# An antibody Fv against a bdelloid toxin-domain protein

The starting design is an antibody Fv that sits against an acidic helix and the neighboring loops of its target, a Novel toxin 21 domain-containing protein from Bdelloidea. Every structure and outcome here is a model's prediction, unverified by experiment.

Target: MANRTSRPRMREDEAEELIVAQGYRKTNMRLHGRSVYYNPQKPNNIQYITYDVDGHNGGVWKAGNKKWAENGGRSASRSGTYDENLNKIGD

Starting design: VH: DVKLVESGGGLVKLGGSLKLSCAASGFTLYSRLISWVRQTPEKRLELVATIHVRINLIYHPDTMKGRFTISRDNAKNTLYLQMSSLKSEDTALYYCARYKRGPSRAMEYWGQGTTLTVSS VL: DVVMTQTPLSLPVSLGDPASISCRSSQSLLLEDGDNQLHWYLQKPGQSPKLLIYKASNRASGVPDKFSGSGSGTDFTLKISRVEAEDQGVYFCSQSLQLGITFGGGTKLEIK

Predicted starting complex, target first:
């Protein structure tokens, strides 16, 4: 439990503050009732991002490309779980 | 009782250097977006630098790049603004400010400021 | 840089009268979600700035309802329904589209 598994879950408003600071802008798109943020200057697989409601593995963001975001965020496309620094930490 | 206390201001010669401090109490700087903002003698407000420690975010407006460096000491819950190659236009009252939570980037809490005067 | 222009620069007002301050930005501050990234601050004499209004129309904590903000896109207005002596100071608007935050030049409100 010490260094990899049960970090305190980042609150959604804190996560949103961080992602906007990293150049993402809020869109009118929503996934599972949460806002989708977009940054065209990021690599294709993380251009669309939403708060990770489940928070398992210490994740902050689910991210993917446009197709993933338009397909309801489902795992059939290129999604992943990311920490607050946008490091991929899981699928 | 959120407080931000700036210090380290003073009189400095053209081309000189000075380090300002922003000590926080009532919250931890690590998880908050914080900016240095200065107010000129003409009372205009200008962003100087922004930091978020947790995500290693450091931002300087283009007009400030290369001369000012923002840093921190987490143990002291304190931010620093290292200023070098000072010009007369750097004379100002320097504030640190904490942003409101969420995506708005509104500056919710401001310190009392510390004055830098650059003389020839 | 997003240029913020405030008018008037000086606003003398009789005690109890309403006041209105205009802020214009060189770029639209309206995001896709309908939020405007425009904020208002009051700096009372001898004090640091304090947040009054965020996202064009939301009052900050502890701000009386006599302060209201409106507008969208590039044109914004701050209104004070009944000016009191404690409302004196310099009002600033600010944009926050990105980390490169900029401020208007300020409007000094004084009781005449």
């Amino acid at each position: 439990m010490a260094n990899r598994t049960s970090r305190p879950r980042m609150r959604e408003d804190e996560a949103e503050e961080l992602i906007v600071a990293q150049g993402y802008r809020k869109t009118n798109m929503r996934l599972h009732g949460r806002s989708v943020y977009y940054n065209p200057q990021k690599p294709n697989n993380i251009q669309y991002i939403t708060y990770d409601v489940d928070g398992h593995n210490g994740g902050v963001w689910k991210a993917g490309n446009k197709k993933w975001a338009e397909n309801g965020g489902r795992s059939a496309s290129r999604s992943g779980t990311y920490d607050e620094n946008l490091n991929k930490i899981g699928d | 009782d959120v407080k931000l206390v700036e210090s380290g201001g003073g009189l400095v010669k053209l081309g000189g250097s000075l380090k300002l401090s922003c000590a926080a109490s009532g919250f931890t700087l690590y998880s908050r977006l914080i900016s240095w903002v200065r107010q000129t003698p003409e009372k205009r407000l200008e962003l100087v630098a922004t930091i978020h420690v947790r995500i290693n975010l450091i931002y300087h407006p283009d007009t400030m790049k290369g001369r000012f460096t923002i840093s921190r000491d987490n143990a002291k819950n304190t931010l620093y603004l290292q200023m070098s190659s000072l010009k007369s236009e750097d004379t100002a009252l320097y504030y640190c400010a904490r942003y409101k939570r969420g995506p708005s980037r509104a500056m919710e809490y401001w310190g009392q400021g510390t004055t830098l005067t650059v003389s020839s | 840089d997003v240029v913020m222009t405030q008018t008037p620069l000086s606003l003398p007002v009789s005690l109890g009268d309403p006041a209105s301050i205009s802020c214009r930005s060189s770029q639209s501050l309206l995001l896709e979600d309908g939020d405007n990234q425009l904020h208002w601050y009051l700096q009372k004499p001898g004090q640091s700035p304090k947040l009054l209004i965020y996202k064009a129309s939301n009052r900050a904590s502890g701000v009386p309802d006599k302060f209201s903000g409106s507008g969208s896109g590039t044109d914004f207005t701050l209104k004070i329904s009944r000016v009191e002596a404690e409302d004196q100071g310099v009002y600033f608007c600010s944009q926050s589209l990105q980390l490169g935050i900029t401020f208007g030049g300020g409007t000094k409100l004084e009781i005449k």

Binder residues are marked HC (heavy chain) or LC (light chain), and unmarked residues belong to the target. Numbering runs sequentially along each chain, not by an antibody scheme.

The heavy chain covers the helix from Asp13 to Gln22. CDR-H3 meets the acidic end and reaches along to Val20, while the backbone of HC Leu33 hydrogen-bonds to Glu17. CDR-H2 lies over Leu18, Ala21 and the adjacent Glu84 and Asn85. The light chain mainly faces the loop from Arg25 to Asn28. Each design is compared with the reference, the best design so far, which is initially the starting Fv.

## The acidic end of the helix

HC Arg101His is disfavored by the calculation. In the reference, this CDR-H3 arginine lies against Asp13 and Glu14 and forms salt bridges with Glu14 and Glu17, despite the like charge of nearby Arg11. With histidine, the model finds no reliable placement for the Fv. A shorter, mostly neutral side chain is probably a poor partner for this cluster of carboxylates.

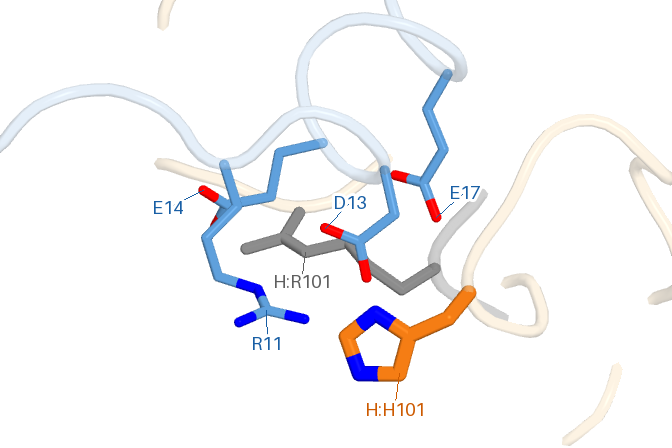
HC Arg101His beside Arg11, Asp13, Glu14 and Glu17, with the old side chain in gray, the new one in orange and target residues in blue. The close-ups each come from a single predicted structure, whose polar contacts are dashed; the discussion ignores those that don't recur across predictions.

With HC Arg54Ala, predicted binding is reduced. The CDR-H2 arginine rests against Met10 and Glu84 and pairs its charge with Glu14 and Glu84. The alanine design has no dependable pose. Because alanine removes both charge and bulk, this result alone cannot say which matters.

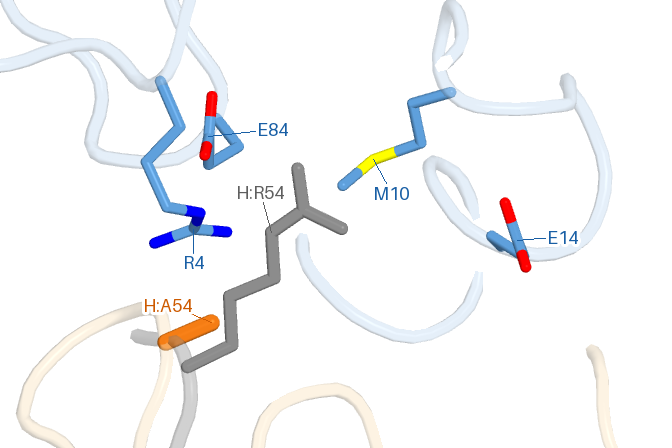
HC Arg54Ala with target Arg4, Met10, Glu14 and Glu84.

The calculation also disfavors HC Arg54Asn. Asparagine can form hydrogen bonds, but it is short and neutral, and is unlikely to cover Met10 and Glu84 as arginine does. Its own contacts are unknown, since the modelled complex is uncertain.

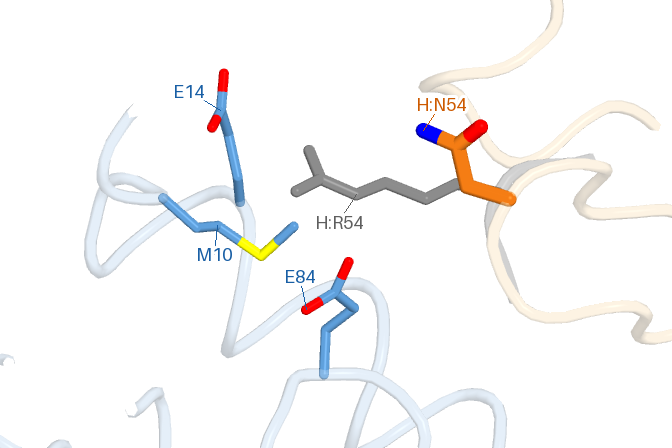
HC Arg54Asn with target Met10, Glu14 and Glu84.

HC Gly102Gln reduces predicted binding. The glycine brings CDR-H3 close enough to the helix for a main-chain hydrogen bond with the backbone of Asp13, whereas the glutamine design is not placed convincingly. A side chain here may crowd the helix or resist a backbone shape that glycine adopts easily.

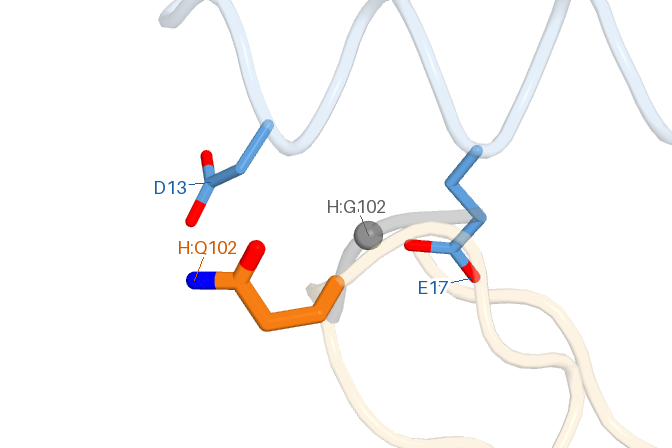
HC Gly102Gln, laid onto the reference pose, near Asp13 and Glu17.

## The flanking loops and the helix between them

LC Leu31Asn is disfavored. This CDR-L1 leucine only grazes Arg25, yet replacing it leaves the position of the Fv in doubt. So slight a contact does not explain the result, although the leucine may help shape its own loop.

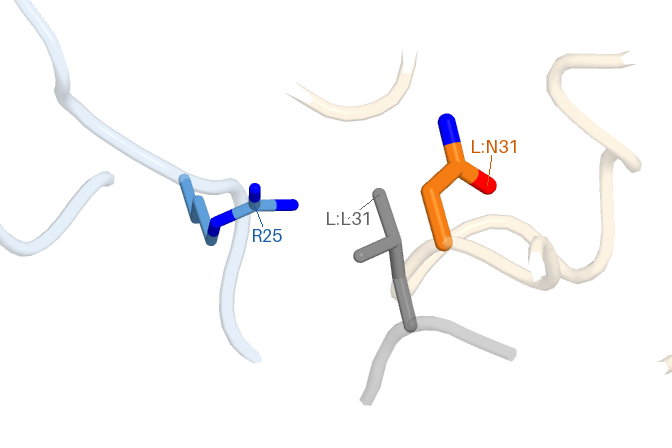
LC Leu31Asn beside target Arg25.

For HC Arg54Ile, predicted binding is essentially unchanged, and the reference keeps its arginine. Isoleucine gives up the salt bridges and the Met10 contact but still leans on Glu84, while HC Pro103 gains a contact with Tyr37. Set beside alanine and asparagine, this suggests that nonpolar bulk can stand in for charge at this position. Arginine offers such bulk in its long aliphatic stem.

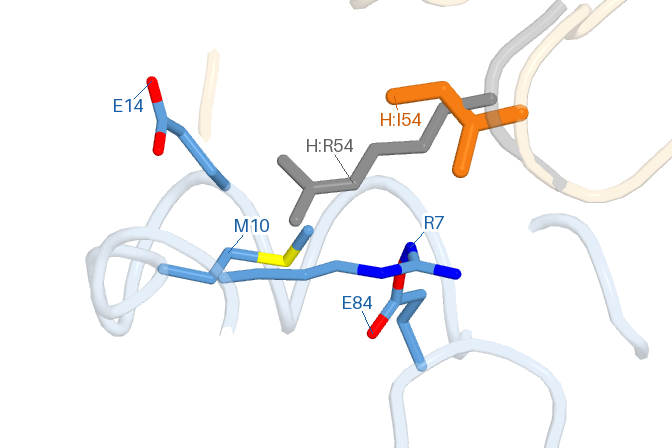
HC Arg54Ile with target Arg7, Met10, Glu14 and Glu84.

Predicted binding falls with HC Ile55Tyr. The isoleucine nestles between Leu18 and Gln22 of the helix and Glu84 and Asn85 of the adjoining loop. No trustworthy arrangement emerges for tyrosine, whose ring may be too large for this junction.

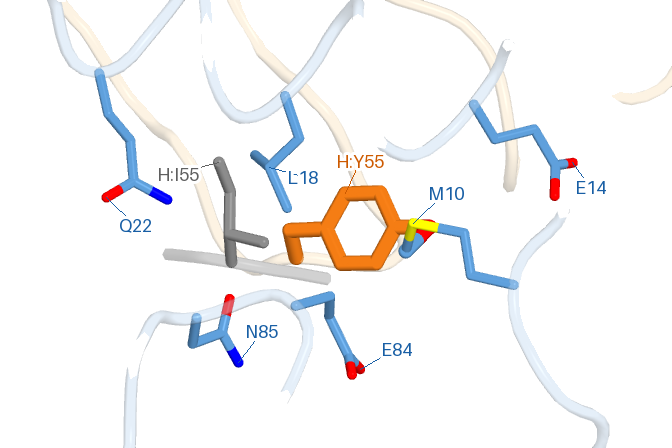
HC Ile55Tyr among target Met10, Glu14, Leu18, Gln22, Glu84 and Asn85.

HC Gly102Asp is disfavored by the calculation. Where glycine bonds to the Asp13 backbone, aspartate yields no well-defined complex. Repulsion from the acidic helix could contribute, but neutral glutamine is disfavored too, so the simpler inference is that this position has little tolerance for a side chain.

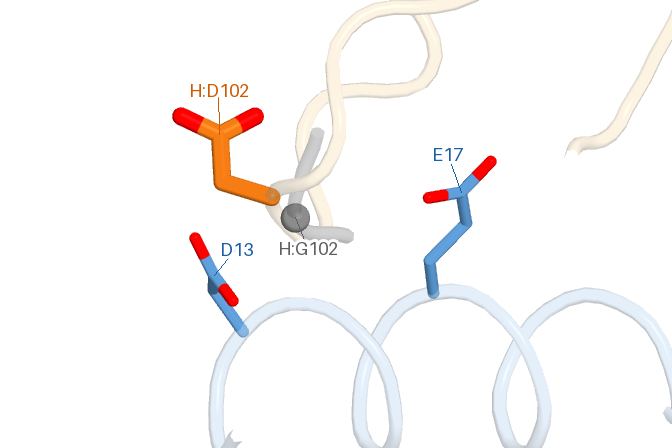
HC Gly102Asp, superimposed on the reference pose, near Asp13 and Glu17.

With HC Ile55Leu, predicted binding is reduced. The isoleucine's fit against Leu18, Gln22, Glu84 and Asn85 gives way to an uncertain pose. Leucine has the same size and similar hydrophobicity, but like tyrosine it lacks a branch at the beta carbon, so shape appears to matter here.

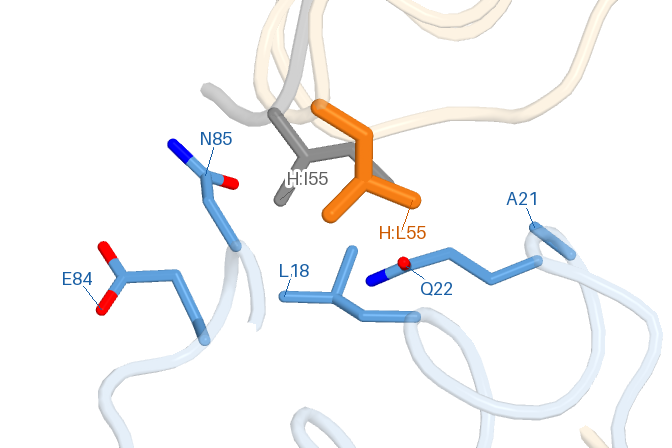
HC Ile55Leu among target Leu18, Ala21, Gln22, Glu84 and Asn85.

## CDR-H3 beside Lys26 and Tyr37

HC Pro103Asp is favored by the calculation and enters the reference. Proline simply rests against Glu16. Aspartate forms a salt bridge with Lys26 and a hydrogen bond with Tyr37, and neighboring HC Gly102 gains a main-chain hydrogen bond with the backbone of Glu17. The new carboxylate lies close to that of Glu16, but the added bonds seem to outweigh the repulsion. An acidic surface can thus accommodate an acid where a cation and a hydrogen-bond donor are within reach.

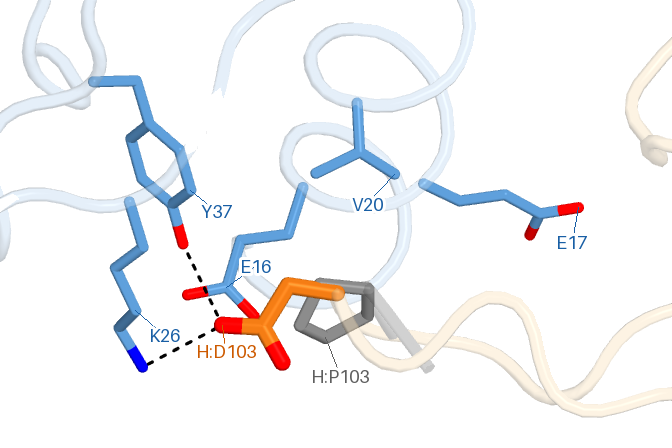
HC Pro103Asp with target Glu16, Glu17, Val20, Lys26 and Tyr37.

## The margins of the interface

HC Val53Ala improves predicted binding and is carried forward alongside HC Pro103Asp. Neither valine nor alanine makes a lasting contact with the target, so the effect is presumably indirect, perhaps through the way CDR-H2 settles. HC Leu57 now reaches Gln22, and HC Ile55 recovers its original contact with Asn85. HC Arg101 trades its salt bridge with Glu17 for one with Asp13, HC Asp103 no longer sits close to Glu16, and LC Asp33 loses its salt bridge with Lys26. No single one of these shifts can be given the credit.

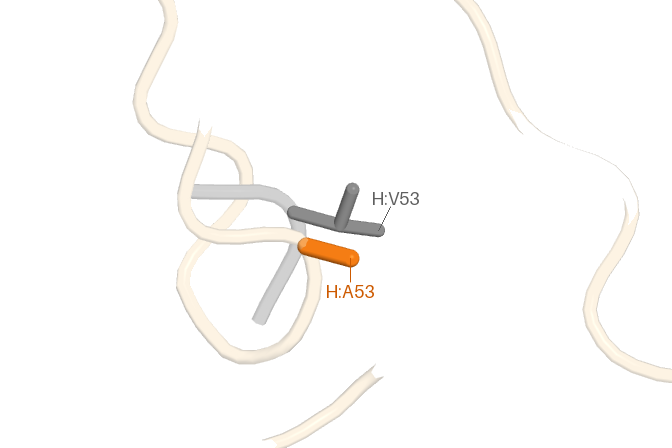
HC Val53Ala, with no target residue near enough to draw.

LC Glu32Pro leaves predicted binding about the same and is not adopted. In the current reference the glutamate only skims Lys26, Thr27 and Asn28, and proline does likewise. There appears to be little here either to lose or to gain.

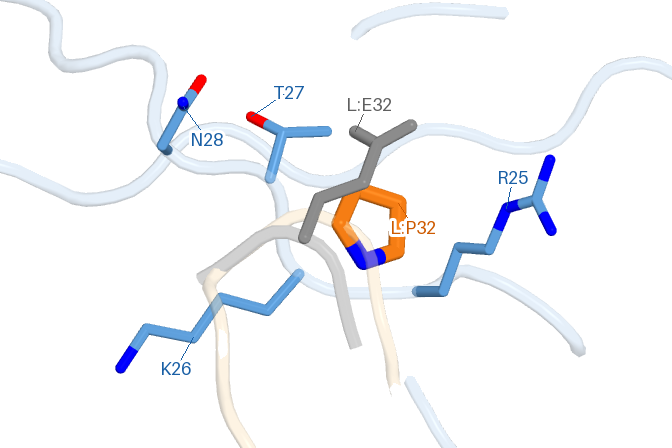
LC Glu32Pro beside target Arg25, Lys26, Thr27 and Asn28.

The calculation is indifferent to HC Ser31Ala, so serine stays. Either residue makes only glancing contact with Glu17, which suggests that this CDR-H1 hydroxyl contributes little.

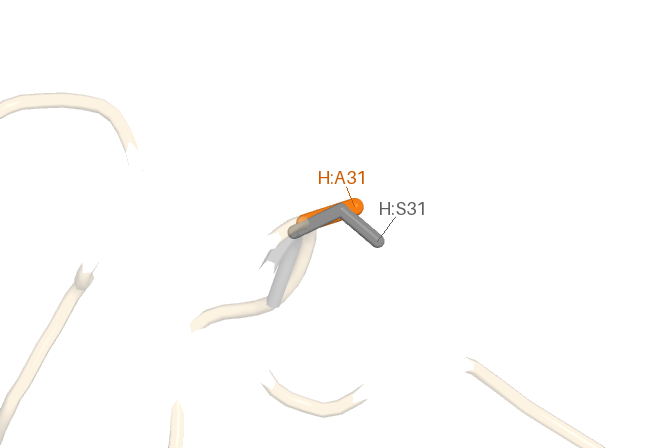
HC Ser31Ala, shown without target residues because none is close enough.

## The helix from Leu18 to Gln22

HC Ile55Leu, now made in the reference carrying HC Val53Ala/Pro103Asp, greatly reduces predicted binding. Isoleucine still fills the junction of Leu18, Gln22, Glu84 and Asn85, and the leucine design again cannot be positioned with any assurance. The same preference in both backgrounds strengthens the inference that this site selects for shape.

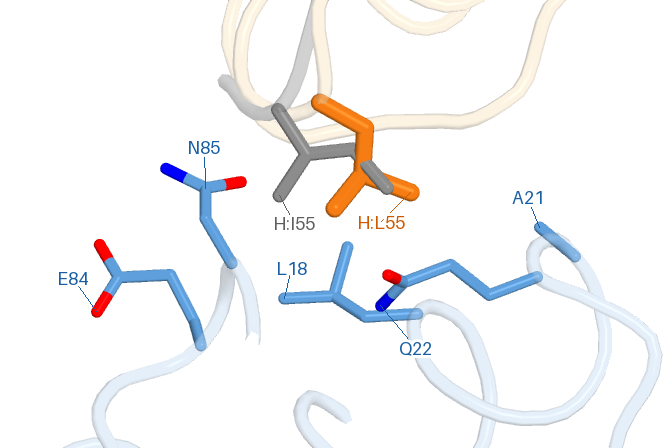
HC Ile55Leu with target Leu18, Ala21, Gln22, Glu84 and Asn85.

With HC Arg105Leu, predicted binding is improved, and this design becomes the reference. The arginine lies against Val20 and hydrogen-bonds to its backbone. Leucine keeps the nonpolar contact and forgoes the bond. Elsewhere, HC Arg101 comes against Arg11, LC Glu32 regains its hydrogen bond to the Asn28 backbone, and HC Asp103 is again near Glu16. A compact hydrocarbon plausibly suits the valine better than a charged group that is costly to take out of water, though the other adjustments may also count.

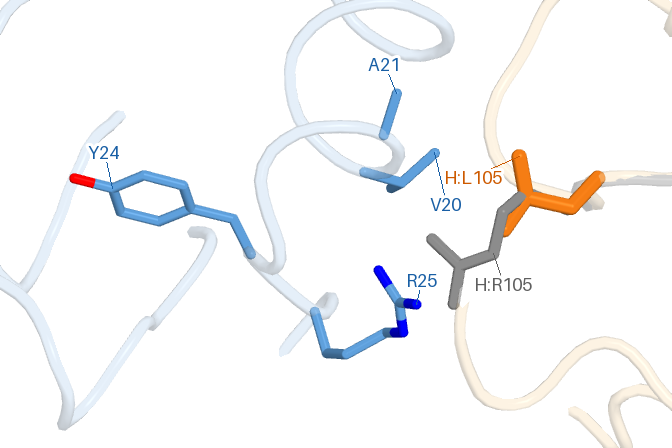
HC Arg105Leu with target Val20, Ala21, Tyr24 and Arg25.

## CDR-L1

In this new background, LC Glu32Pro again leaves predicted binding effectively unchanged, and glutamate is retained. This time the glutamate lies against Thr27 and Asn28 and bonds to the Asn28 backbone, whereas proline merely brushes Lys26 and Asn28. Those interactions may be worth little at the rim, where water competes for them, or the rigidity of proline may offset their loss.

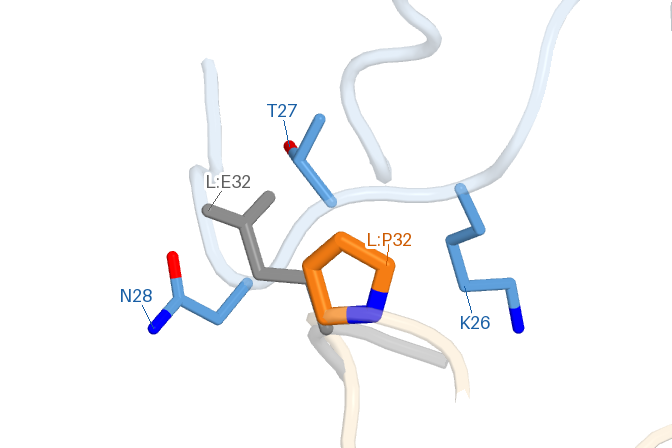
LC Glu32Pro beside target Lys26, Thr27 and Asn28.

LC Gln37Leu is neither favored nor disfavored and is not carried forward. Neither side chain engages the target consistently. The contact between HC His52 and Leu18 disappears, without an evident net cost.

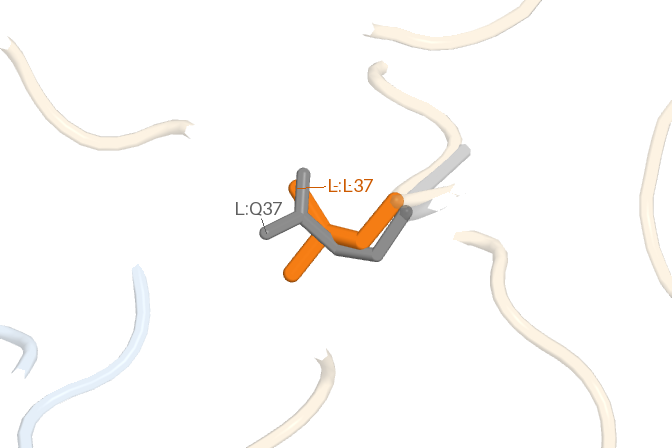
LC Gln37Leu, with no target residue within drawing range.

## The interface as a whole

The best design overall is HC Val53Ala/Pro103Asp/Arg105Leu with the original light chain. The calculation favors it over the starting design by a wide margin, although confidence in its modelled interface is only moderate.

Final design: VH: DVKLVESGGGLVKLGGSLKLSCAASGFTLYSRLISWVRQTPEKRLELVATIHARINLIYHPDTMKGRFTISRDNAKNTLYLQMSSLKSEDTALYYCARYKRGDSLAMEYWGQGTTLTVSS VL: DVVMTQTPLSLPVSLGDPASISCRSSQSLLLEDGDNQLHWYLQKPGQSPKLLIYKASNRASGVPDKFSGSGSGTDFTLKISRVEAEDQGVYFCSQSLQLGITFGGGTKLEIK

In this complex HC Arg32 forms a salt bridge with Glu17, and both HC Asp103 and LC Asp33 pair with Lys26, which also has the like charge of LC Lys55 nearby. LC Leu31, LC Leu97 and LC Gln98 gather around Arg25.

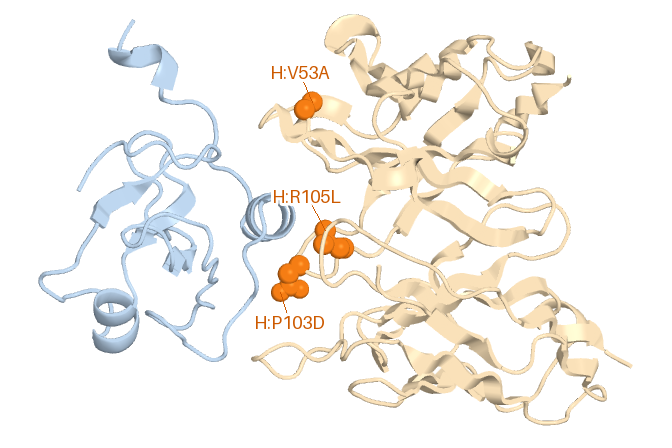
The whole final complex, with the target in pale blue, the binder in pale orange and the side chains that differ from the start as orange spheres.

The predictions favor a binder that holds the helix with CDR-H3 and CDR-H2 and matches its chemistry locally. At the acidic end they prefer arginine at HC 101, facing Asp13 and Glu14, and glycine at HC 102 for close backbone pairing. Further along they prefer aspartate at HC 103 for Lys26 and Tyr37, and leucine at HC 105 against Val20. In CDR-H2 they favor a small residue at HC 53, a side chain with aliphatic bulk such as arginine or isoleucine at HC 54, and isoleucine at HC 55, where the helix meets the Glu84 loop.

HC 31, LC 32 and LC 37 tolerate the substitutions tried, with no predicted gain. The changes to avoid, by the same calculations, are histidine at HC 101, a side chain at HC 102, alanine or asparagine at HC 54, asparagine at LC 31, and reshaping HC 55, even by as little as a change to leucine.